Target, bacterial single-stranded DNA-binding protein: MATATVAEDRGPEPLNAVQLRGRISAVPQTRELPSGDLVVTFRVAVPRPRRRGGGSRAVVDAIDIACWTARTRGYAVRLAVGDAVEVEGALRRRFFASGDGRVSRYEVEASTLRRPRPVRRG

Starting minibinder: NEEEYRQALNYIDDIVPMFAKDQLEGPTGIKVLSATLDKDIVYATAKYKDKNGNKKEMIMKLRVMPELEKAWSGGGVLEYYPLEIIQ

Backbone model:
């Protein structure tokens, strides 16, 4: 048994997984890059759980989504504002540069998009 | 457009150290030696010292996109995505 090698491989199994369920809050946009690659981007609004006695003032998290595969792009271009969607993917850190400065932001790179399943009742 | 993508090389000296610090353990002395743009991909050759002080070189591959939404300053903003480090 190669215990030293196994011990090095036994580090925590990497996990970068995001699952979101919400509604489309910005129209999906398709961009064609000079390489010929396509990306579709959109935004999902995910309400936070409402606090008791708080009325209708749920805070939403607006999450940017990017779709780089043909399957996720094909699904994404059919979405409209207000549509319900479930997203699985990974967090990706992006860097932005301009004459004014540098900043970083995270987005979710989608691996799967689907319609949320309705709750069934007997 | 092509002109917006060509601007990516103007900022590469700043961007490469930011990505390298994310990707490598304790790099120092990071310096870009050259960079080329092929469509929307930047290939940047850089030197650095690793955590043990050994001199190293790498090629960093990044995808570049002009930002569609206005930046906080209202000017042209470029996004950089790390794709690969080649030793």
């Amino acid at each position: 048994m190669a215990t030293a090698t196994v011990a090095e491989d036994r580090g925590p199994e990497p996990l970068n997984a995001v699952q979101l369920r919400g509604r489309i809050s910005a129209v999906p946009q398709t961009r064609e890059l000079p390489s010929g690659d396509l990306v579709v981007t959109f935004r999902v609004a995910v309400p936070r759980p409402r606090r008791r006695g708080g009325g209708s003032r749920a805070v939403v998290d607006a999450i940017d989504i990017a779709c780089w595969t043909a399957r996720t792009r094909g699904y994404a271009v059919r979405l409209a504002v207000g549509d319900a969607v479930e997203v699985e993917g990974a967090l990706r850190r992006r860097f932005f540069a301009s004459g004014d400065g540098r900043v970083s932001r995270y987005e979710v790179e989608a691996s799967t998009l689907r319609r949320p399943r309705p709750v069934r009742r007997g | 457009n092509e002109e917006e993508y060509r601007q990516a090389l103007n900022y590469i000296d700043d961007i490469v150290p930011m990505f390298a610090k994310d990707q490598l353990e304790g790099p120092t002395g990071i310096k870009v030696l050259s960079a080329t743009l092929d469509k929307d991909i930047v290939y940047a050759t850089a030197k650095y010292k690793d955590k043990n002080g050994n001199k190293k070189e790498m090629i960093m591959k990044l995808r570049v996109m002009p930002e569609l939404e206005k930046a906080w300053s209202g000017g042209g903003v470029l996004e950089y995505y790390p794709l690969e480090i080649i030793q």

All structures and binding effects here are model predictions, and experiments might show otherwise.

## Variant 1

With the binder mutations M65->Q and L68->D, predicted binding is weaker than for the starting design, which remains the template. Binder M65, in strand 3, lies against target R31, L33 and W68, and loop residue L68 also meets R31. The variant cannot be placed reliably on the target, so its contacts are unknown. Polar replacements probably cover this patch less well, although the two effects are not separated.

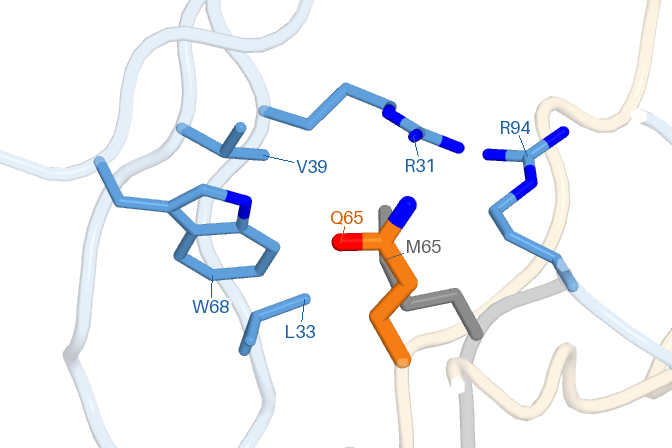
Binder M65->Q is shown with target R31, L33 and W68, with the old side chain gray, the new one orange and target residues blue. In every panel, a dashed line is a polar contact in that particular model; the text follows the consensus of the predictions, so the two can differ.

## Variant 2

Y11->N leaves predicted binding essentially unchanged. In helix 1, the tyrosine contacts target A97, S98 and G99 and hydrogen bonds to the G99 backbone, whereas asparagine retains only the A97 contact. Binder W72 also loses its packing against target F96 and V103, and binder L78 its backbone hydrogen bond to A97. The contacts do not explain why these losses cost so little. The template keeps Y11.

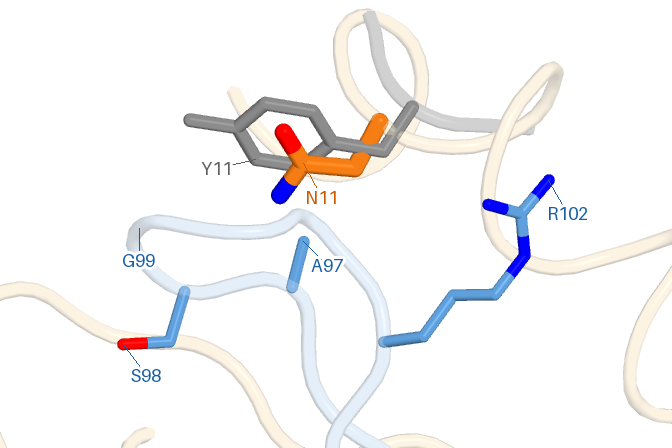
Binder Y11->N is shown with target A97, S98, G99 and R102.

## Variant 3

The combination of K39->S and P82->D is inferior by the score and is not retained. Binder loop residue K39 rests against target P34 and S35, while P82, in binder strand 4, only grazes target R93. No dependable complex is obtained. Serine may be too short to replace the lysine's packing, or losing proline may loosen the strand.

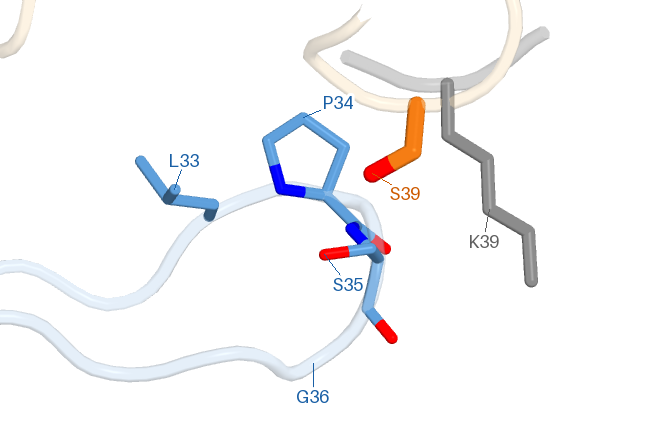
Binder K39->S is overlaid on the template pose beside target P34 and S35.

## Variant 4

Y5->F with D40->L reduces predicted binding, so the template stands. Binder Y5, in helix 1, touches target P34. Binder loop residue D40 contacts target L33 and P34 and hydrogen bonds to the side chain and backbone of S35. The new arrangement is uncertain, but phenylalanine preserves the ring while a leucine side chain cannot hydrogen bond, making D40->L the likelier cause.

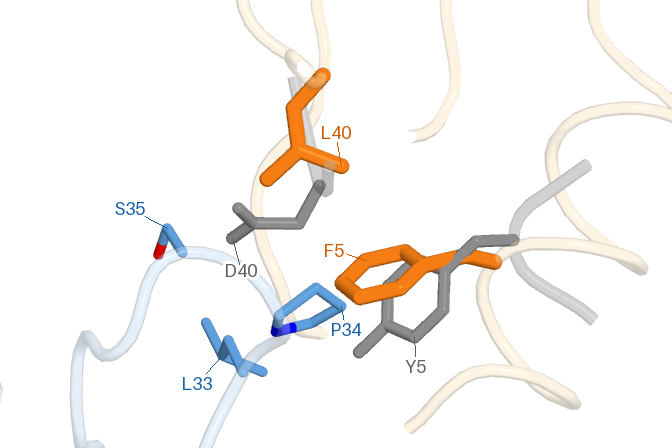
Binder D40->L and Y5->F are overlaid on the template pose near target L33, P34 and S35.

## Variant 5

A variant carrying E69->L and E79->D is predicted to bind more weakly and is set aside. In the template, loop residue E69 forms a salt bridge with target R43, and E79 in strand 4 pairs with target R94 and touches F96. Leucine removes a charge and aspartate shortens the reach of another. Either could matter, and the variant's position is too uncertain to distinguish them.

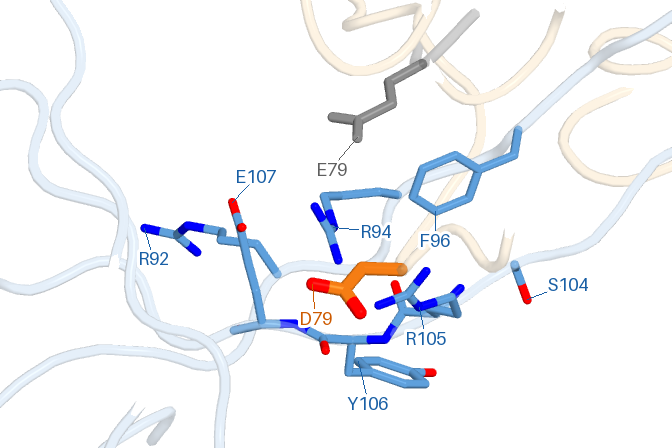
Binder E79->D is superimposed on the template pose with target R94, F96 and E107.

## Variant 6

Introducing M18->I and P66->W gives weaker predicted binding, and neither is kept. Binder M18, in helix 1, lies against target F95 and R102, and the backbone of binder P66, in strand 3, hydrogen bonds to target R31. The model does not settle on a binding mode. Branched isoleucine may fit poorly, or bulky tryptophan may disturb the backbone geometry set by proline.

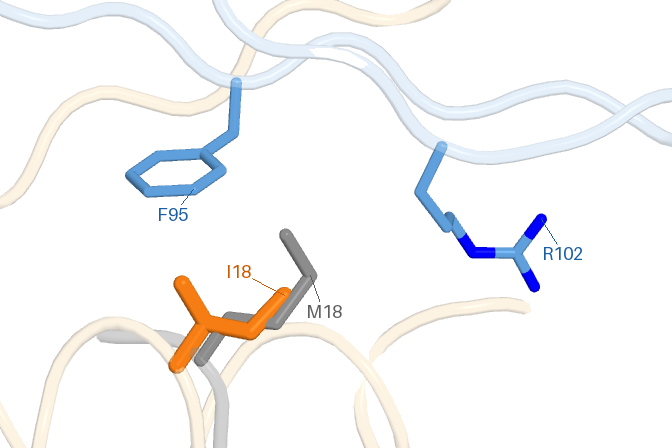
Binder M18->I is shown with target F95 and R102.

## Variant 7

G76->A together with P82->K is inferior by the score, leaving the template as it is. Both original residues are peripheral: binder loop residue G76 brushes target A97 and S98, and binder P82 lightly meets target R93. Lysine could be repelled by that arginine, but aspartate at 82 also appears in a lower-ranked pair. With no reliable structure for either, loss of proline is a possible shared explanation.

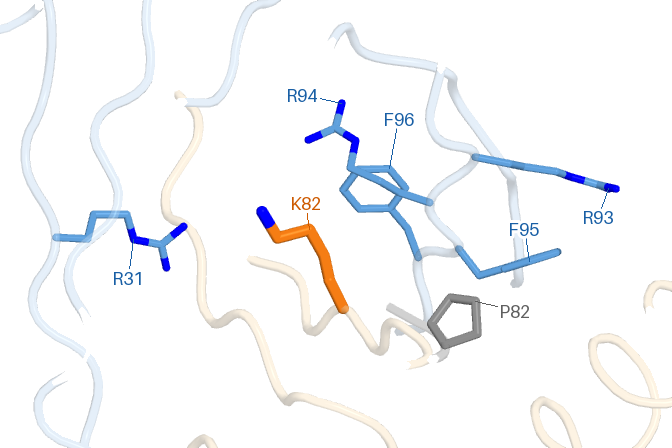
Binder P82->K is overlaid on the template pose near target R93, R94 and F95.

## Variant 8

For K39->G with L78->K, predicted binding is reduced, and the pair is dropped. Binder L78, in strand 4, pairs backbone to backbone with target A97. Lysine could in principle keep that bond, though the variant's contacts are unresolved. Glycine removes the side chain that meets target P34 and S35, so lost packing at binder position 39 may contribute, as in variant 3.

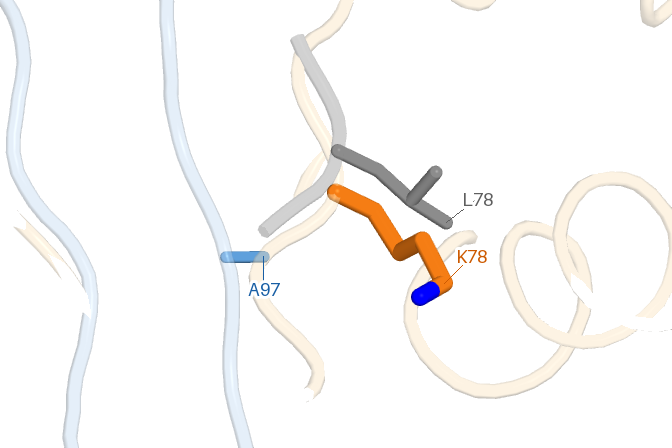
Binder L78->K is shown beside target A97.

## Variant 9

With Y11->S and R63->E, the binder is predicted to bind more weakly, and the template is retained. Binder R63, in strand 3, lies against target L33 and W68 and forms a salt bridge with D37. The new complex is poorly defined, but glutamate would bring a negative charge toward D37. Since a small polar residue is tolerated at 11 in variant 2, the charge reversal is the more plausible cause.

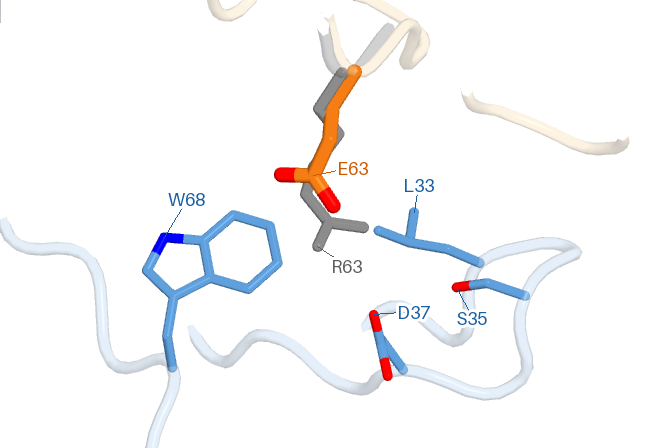
Binder R63->E is superimposed on the template pose with target L33, D37 and W68.

## Variant 10

Y11->L plus P66->Q weakens predicted binding and is not carried forward. Leucine cannot reproduce the tyrosine's hydrogen bond to target G99, and glutamine frees the backbone that bonds to target R31. No trustworthy placement emerges. The tolerance of Y11->N points toward the loss of binder P66, although that position is never changed alone.

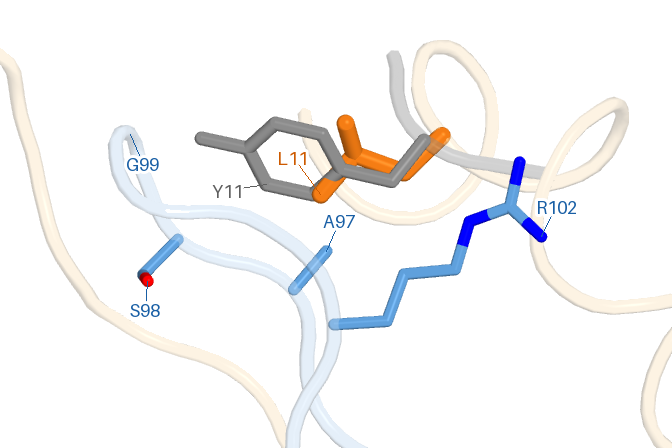
Binder Y11->L is shown with target A97, S98, G99 and R102.

## Variant 11

M18->I alone reduces predicted binding, so methionine stays. This mutation is therefore unfavorable even without the P66->W that accompanies it in variant 6. The isoleucine's contacts cannot be assigned. A flexible, unbranched methionine probably fits against target F95 and R102 in a way that a shorter, branched side chain cannot.

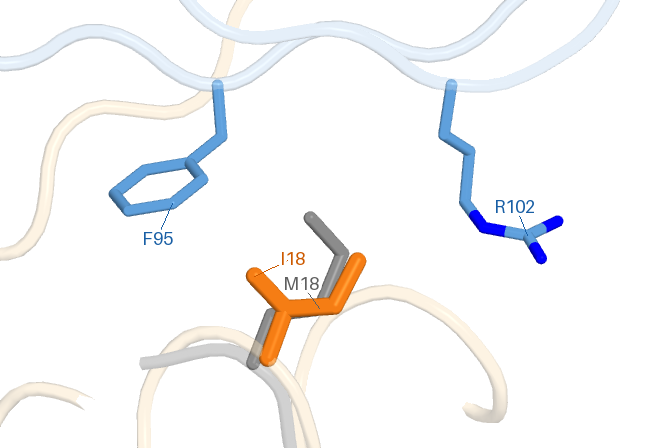
Binder M18->I appears beside target F95 and R102.

## Variant 12

The pair M18->F and D40->M is inferior by the score and is discarded. Phenylalanine puts a rigid ring where binder M18 meets target F95 and R102, and methionine at 40 lacks the carboxylate that hydrogen bonds to target S35. The binding geometry is uncertain. Either mutation could be responsible, consistent with the earlier results at both positions.

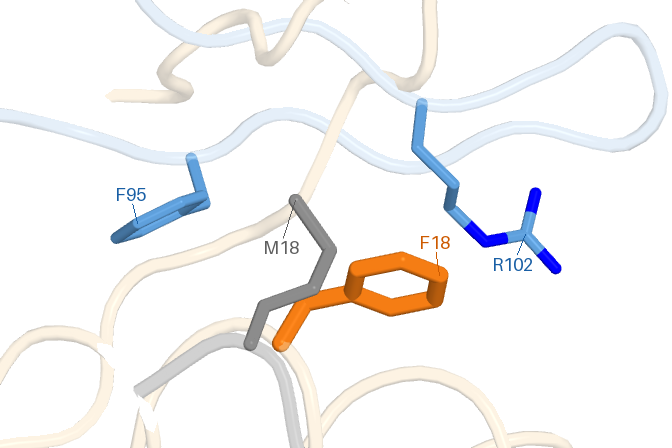
Binder M18->F is overlaid on the template pose with target F95 and R102.

## Variant 13

When D14->N and L68->E are combined, predicted binding is weaker and the template is unaltered. Binder D14, in helix 1, forms a salt bridge with target R102, which neutral asparagine cannot do. Glutamate at binder position 68 might be expected to pair with target R31, but there is no reliable complex to support this, and any benefit is evidently outweighed.

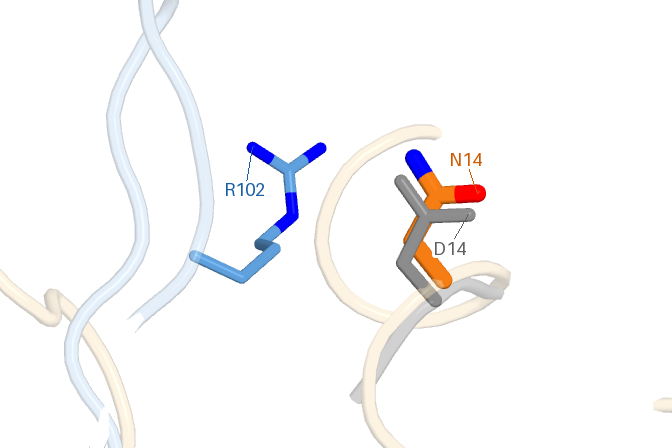
Binder D14->N is superimposed on the template pose beside target R102.

## Variant 14

The single mutation D14->Y gives a binder predicted to bind more weakly, and aspartate is kept. Tyrosine could in principle stack against target R102, but the model finds no convincing arrangement. Both replacements tried at 14 remove the negative charge, which suggests that the salt bridge is worth more here than added surface.

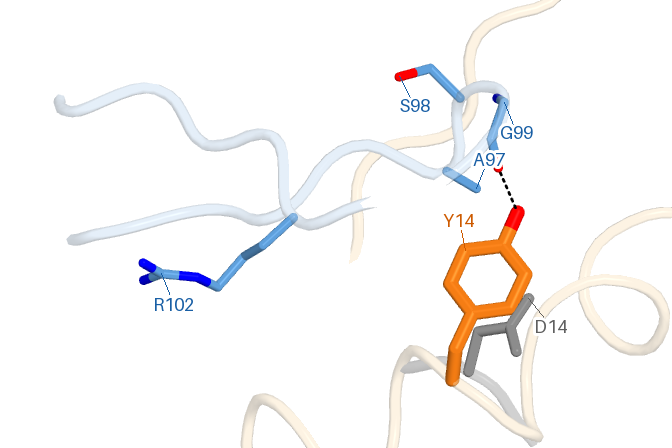
Binder D14->Y is shown with target R102 and nearby A97, S98 and G99.

## Variant 15

With M18->W and K39->W, predicted binding is reduced, and neither enters the template. Large rings replace the flexible chains lying against target F95 and R102 and against target P34 and S35, respectively. Their placement is unresolved, and either may fit poorly. Isoleucine, phenylalanine and tryptophan at 18 all occur in lower-ranked variants, suggesting that hydrophobicity alone is insufficient there.

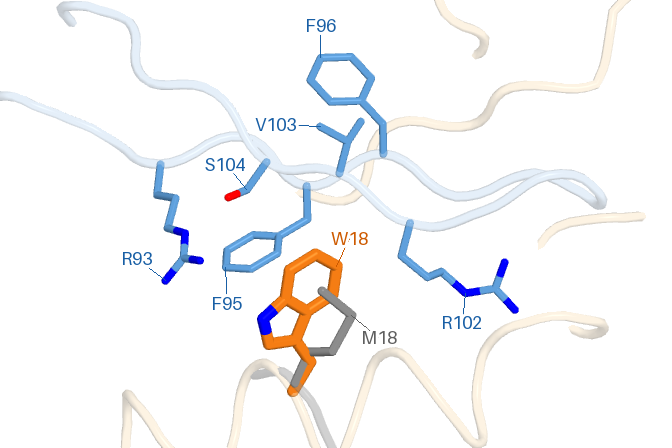
Binder M18->W is shown with target R93, F95 and R102.

## Variant 16

R63->P with L68->I is inferior by the score, so the starting design is still the template. Proline removes the charge that pairs with target D37 and the long chain that covers L33 and W68, and it may distort binder strand 3. Isoleucine beside target R31 is a milder change. R63->P is thus the likelier cause, though no dependable structure confirms it.

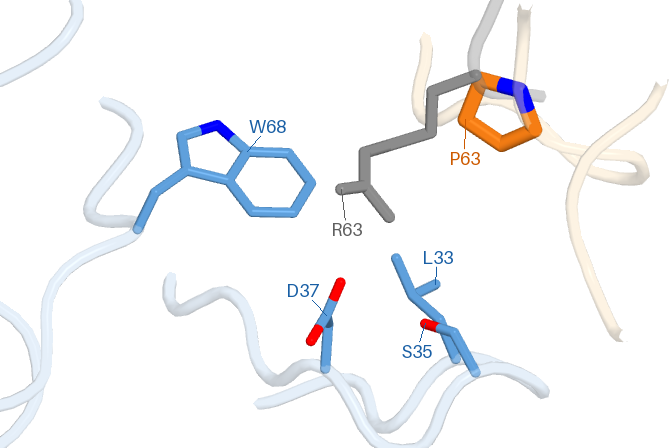
Binder R63->P is overlaid on the template pose near target L33, D37 and W68.

## Variant 17

F19->V improves predicted binding, and this variant becomes the template. Position 19, in binder helix 1, contacts target F95 with either side chain. With valine, binder Y80 and P82 also pack against F95, and binder Y81 shifts its hydrogen bond from target E107 to E109. Binder W72 loses contact with target F96. The smaller residue probably gives F95 room to settle between helix 1 and strand 4.

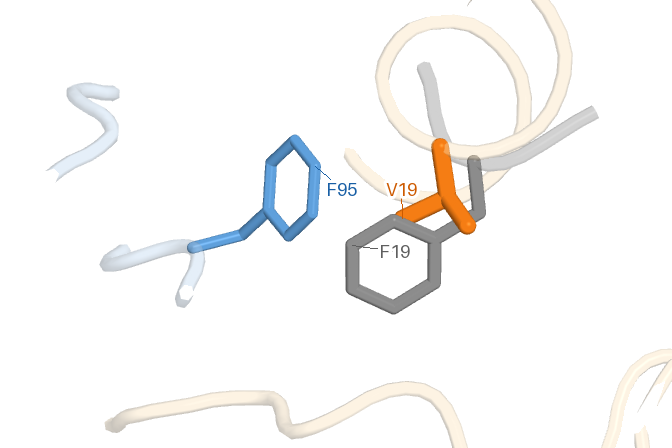
Binder F19->V is shown beside target F95.

## Variant 18

Adding G76->P and L78->I to the V19 template makes predicted binding stronger, and both are carried forward. Proline remains peripheral, skimming target G99 as well as A97 and S98, and isoleucine preserves the backbone hydrogen bond to A97. Binder K39 picks up a contact with target S35 that is also seen in the starting design.

These modest contact changes do not readily explain the result. Proline may stiffen the loop, and isoleucine, which favors strands, may steady the pairing with the target. Neither mutation is tested separately.

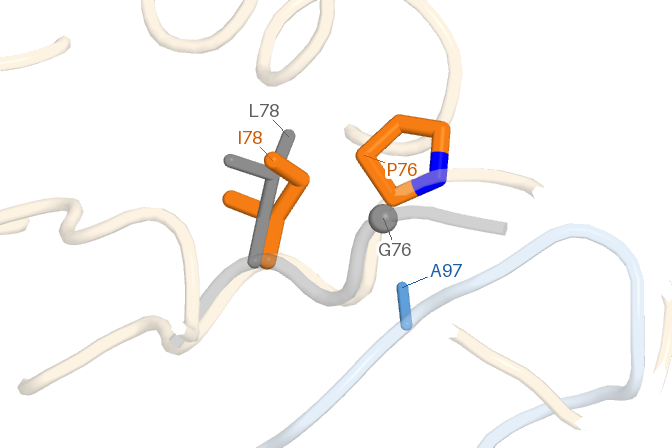
Binder L78->I and G76->P are shown with target A97.

## Variant 19

With E2->L and E79->S added, the binder is predicted to bind more tightly and becomes the template. Binder E2, in helix 1, has no consistent target contact, whereas leucine reaches target P34. Binder E79 forms a salt bridge with target R94 but also lies near the negatively charged E107. Serine hydrogen bonds to R94 and keeps the F96 contact without that repulsion, while binder E67 takes over the salt bridge.

Elsewhere, binder M65 exchanges contact with target W68 for R31, and binder D40 comes close to the like-charged target D37. Added nonpolar packing and charge relief near E107 may both help, but their contributions cannot be separated.

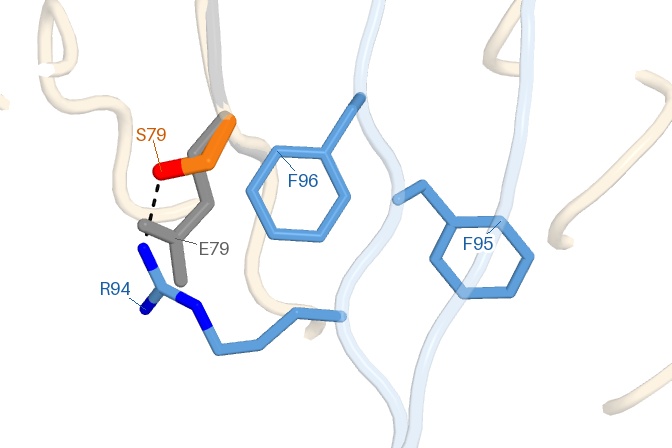
Binder E79->S is shown with target R94, F95 and F96.

## Final design and target preferences

Variant 19 is the best design overall. It carries E2->L, F19->V, G76->P, L78->I and E79->S, its interface is modelled with confidence, and its predicted binding is far stronger than that of the starting design.

Final sequence: NLEEYRQALNYIDDIVPMVAKDQLEGPTGIKVLSATLDKDIVYATAKYKDKNGNKKEMIMKLRVMPELEKAWSGGPVISYYPLEIIQ

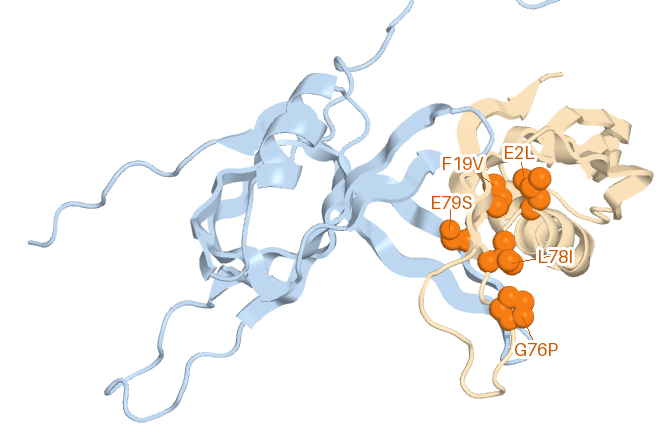
The final complex is shown with the target pale blue, the binder pale orange and side chains that differ from the start as orange spheres.

The predictions favor a binder that pairs a strand with target F95 and A97 through the backbone at positions 80 and 78, and surrounds F95 with M18, V19, Y80 and P82. Fit appears to matter more than bulk: single mutations favor valine over phenylalanine at 19 and methionine over isoleucine at 18. Proline at 76 and isoleucine at 78 are favored as a pair, while position 11 tolerates asparagine despite the tyrosine's broad contacts.

Around this core, the favored design complements the target's charges. Acidic binder D14, D22 and E67 meet target R102, R93 and R94, binder R63 meets target D37, and a small neutral hydrogen-bonding residue at 79 sits between target R94 and E107. At target residues 31 to 35, binder L2, Y5, K39, M65 and L68 supply packing, while D40 and the P66 backbone supply hydrogen bonds.

The predictions argue against removing the charge at binder position 14 or 63, placing branched or aromatic residues at 18, making 40 nonpolar or 68 acidic, and replacing K39, P66 or P82. Apart from D14->Y and M18->I, these cautions rest on paired mutations and are correspondingly less certain.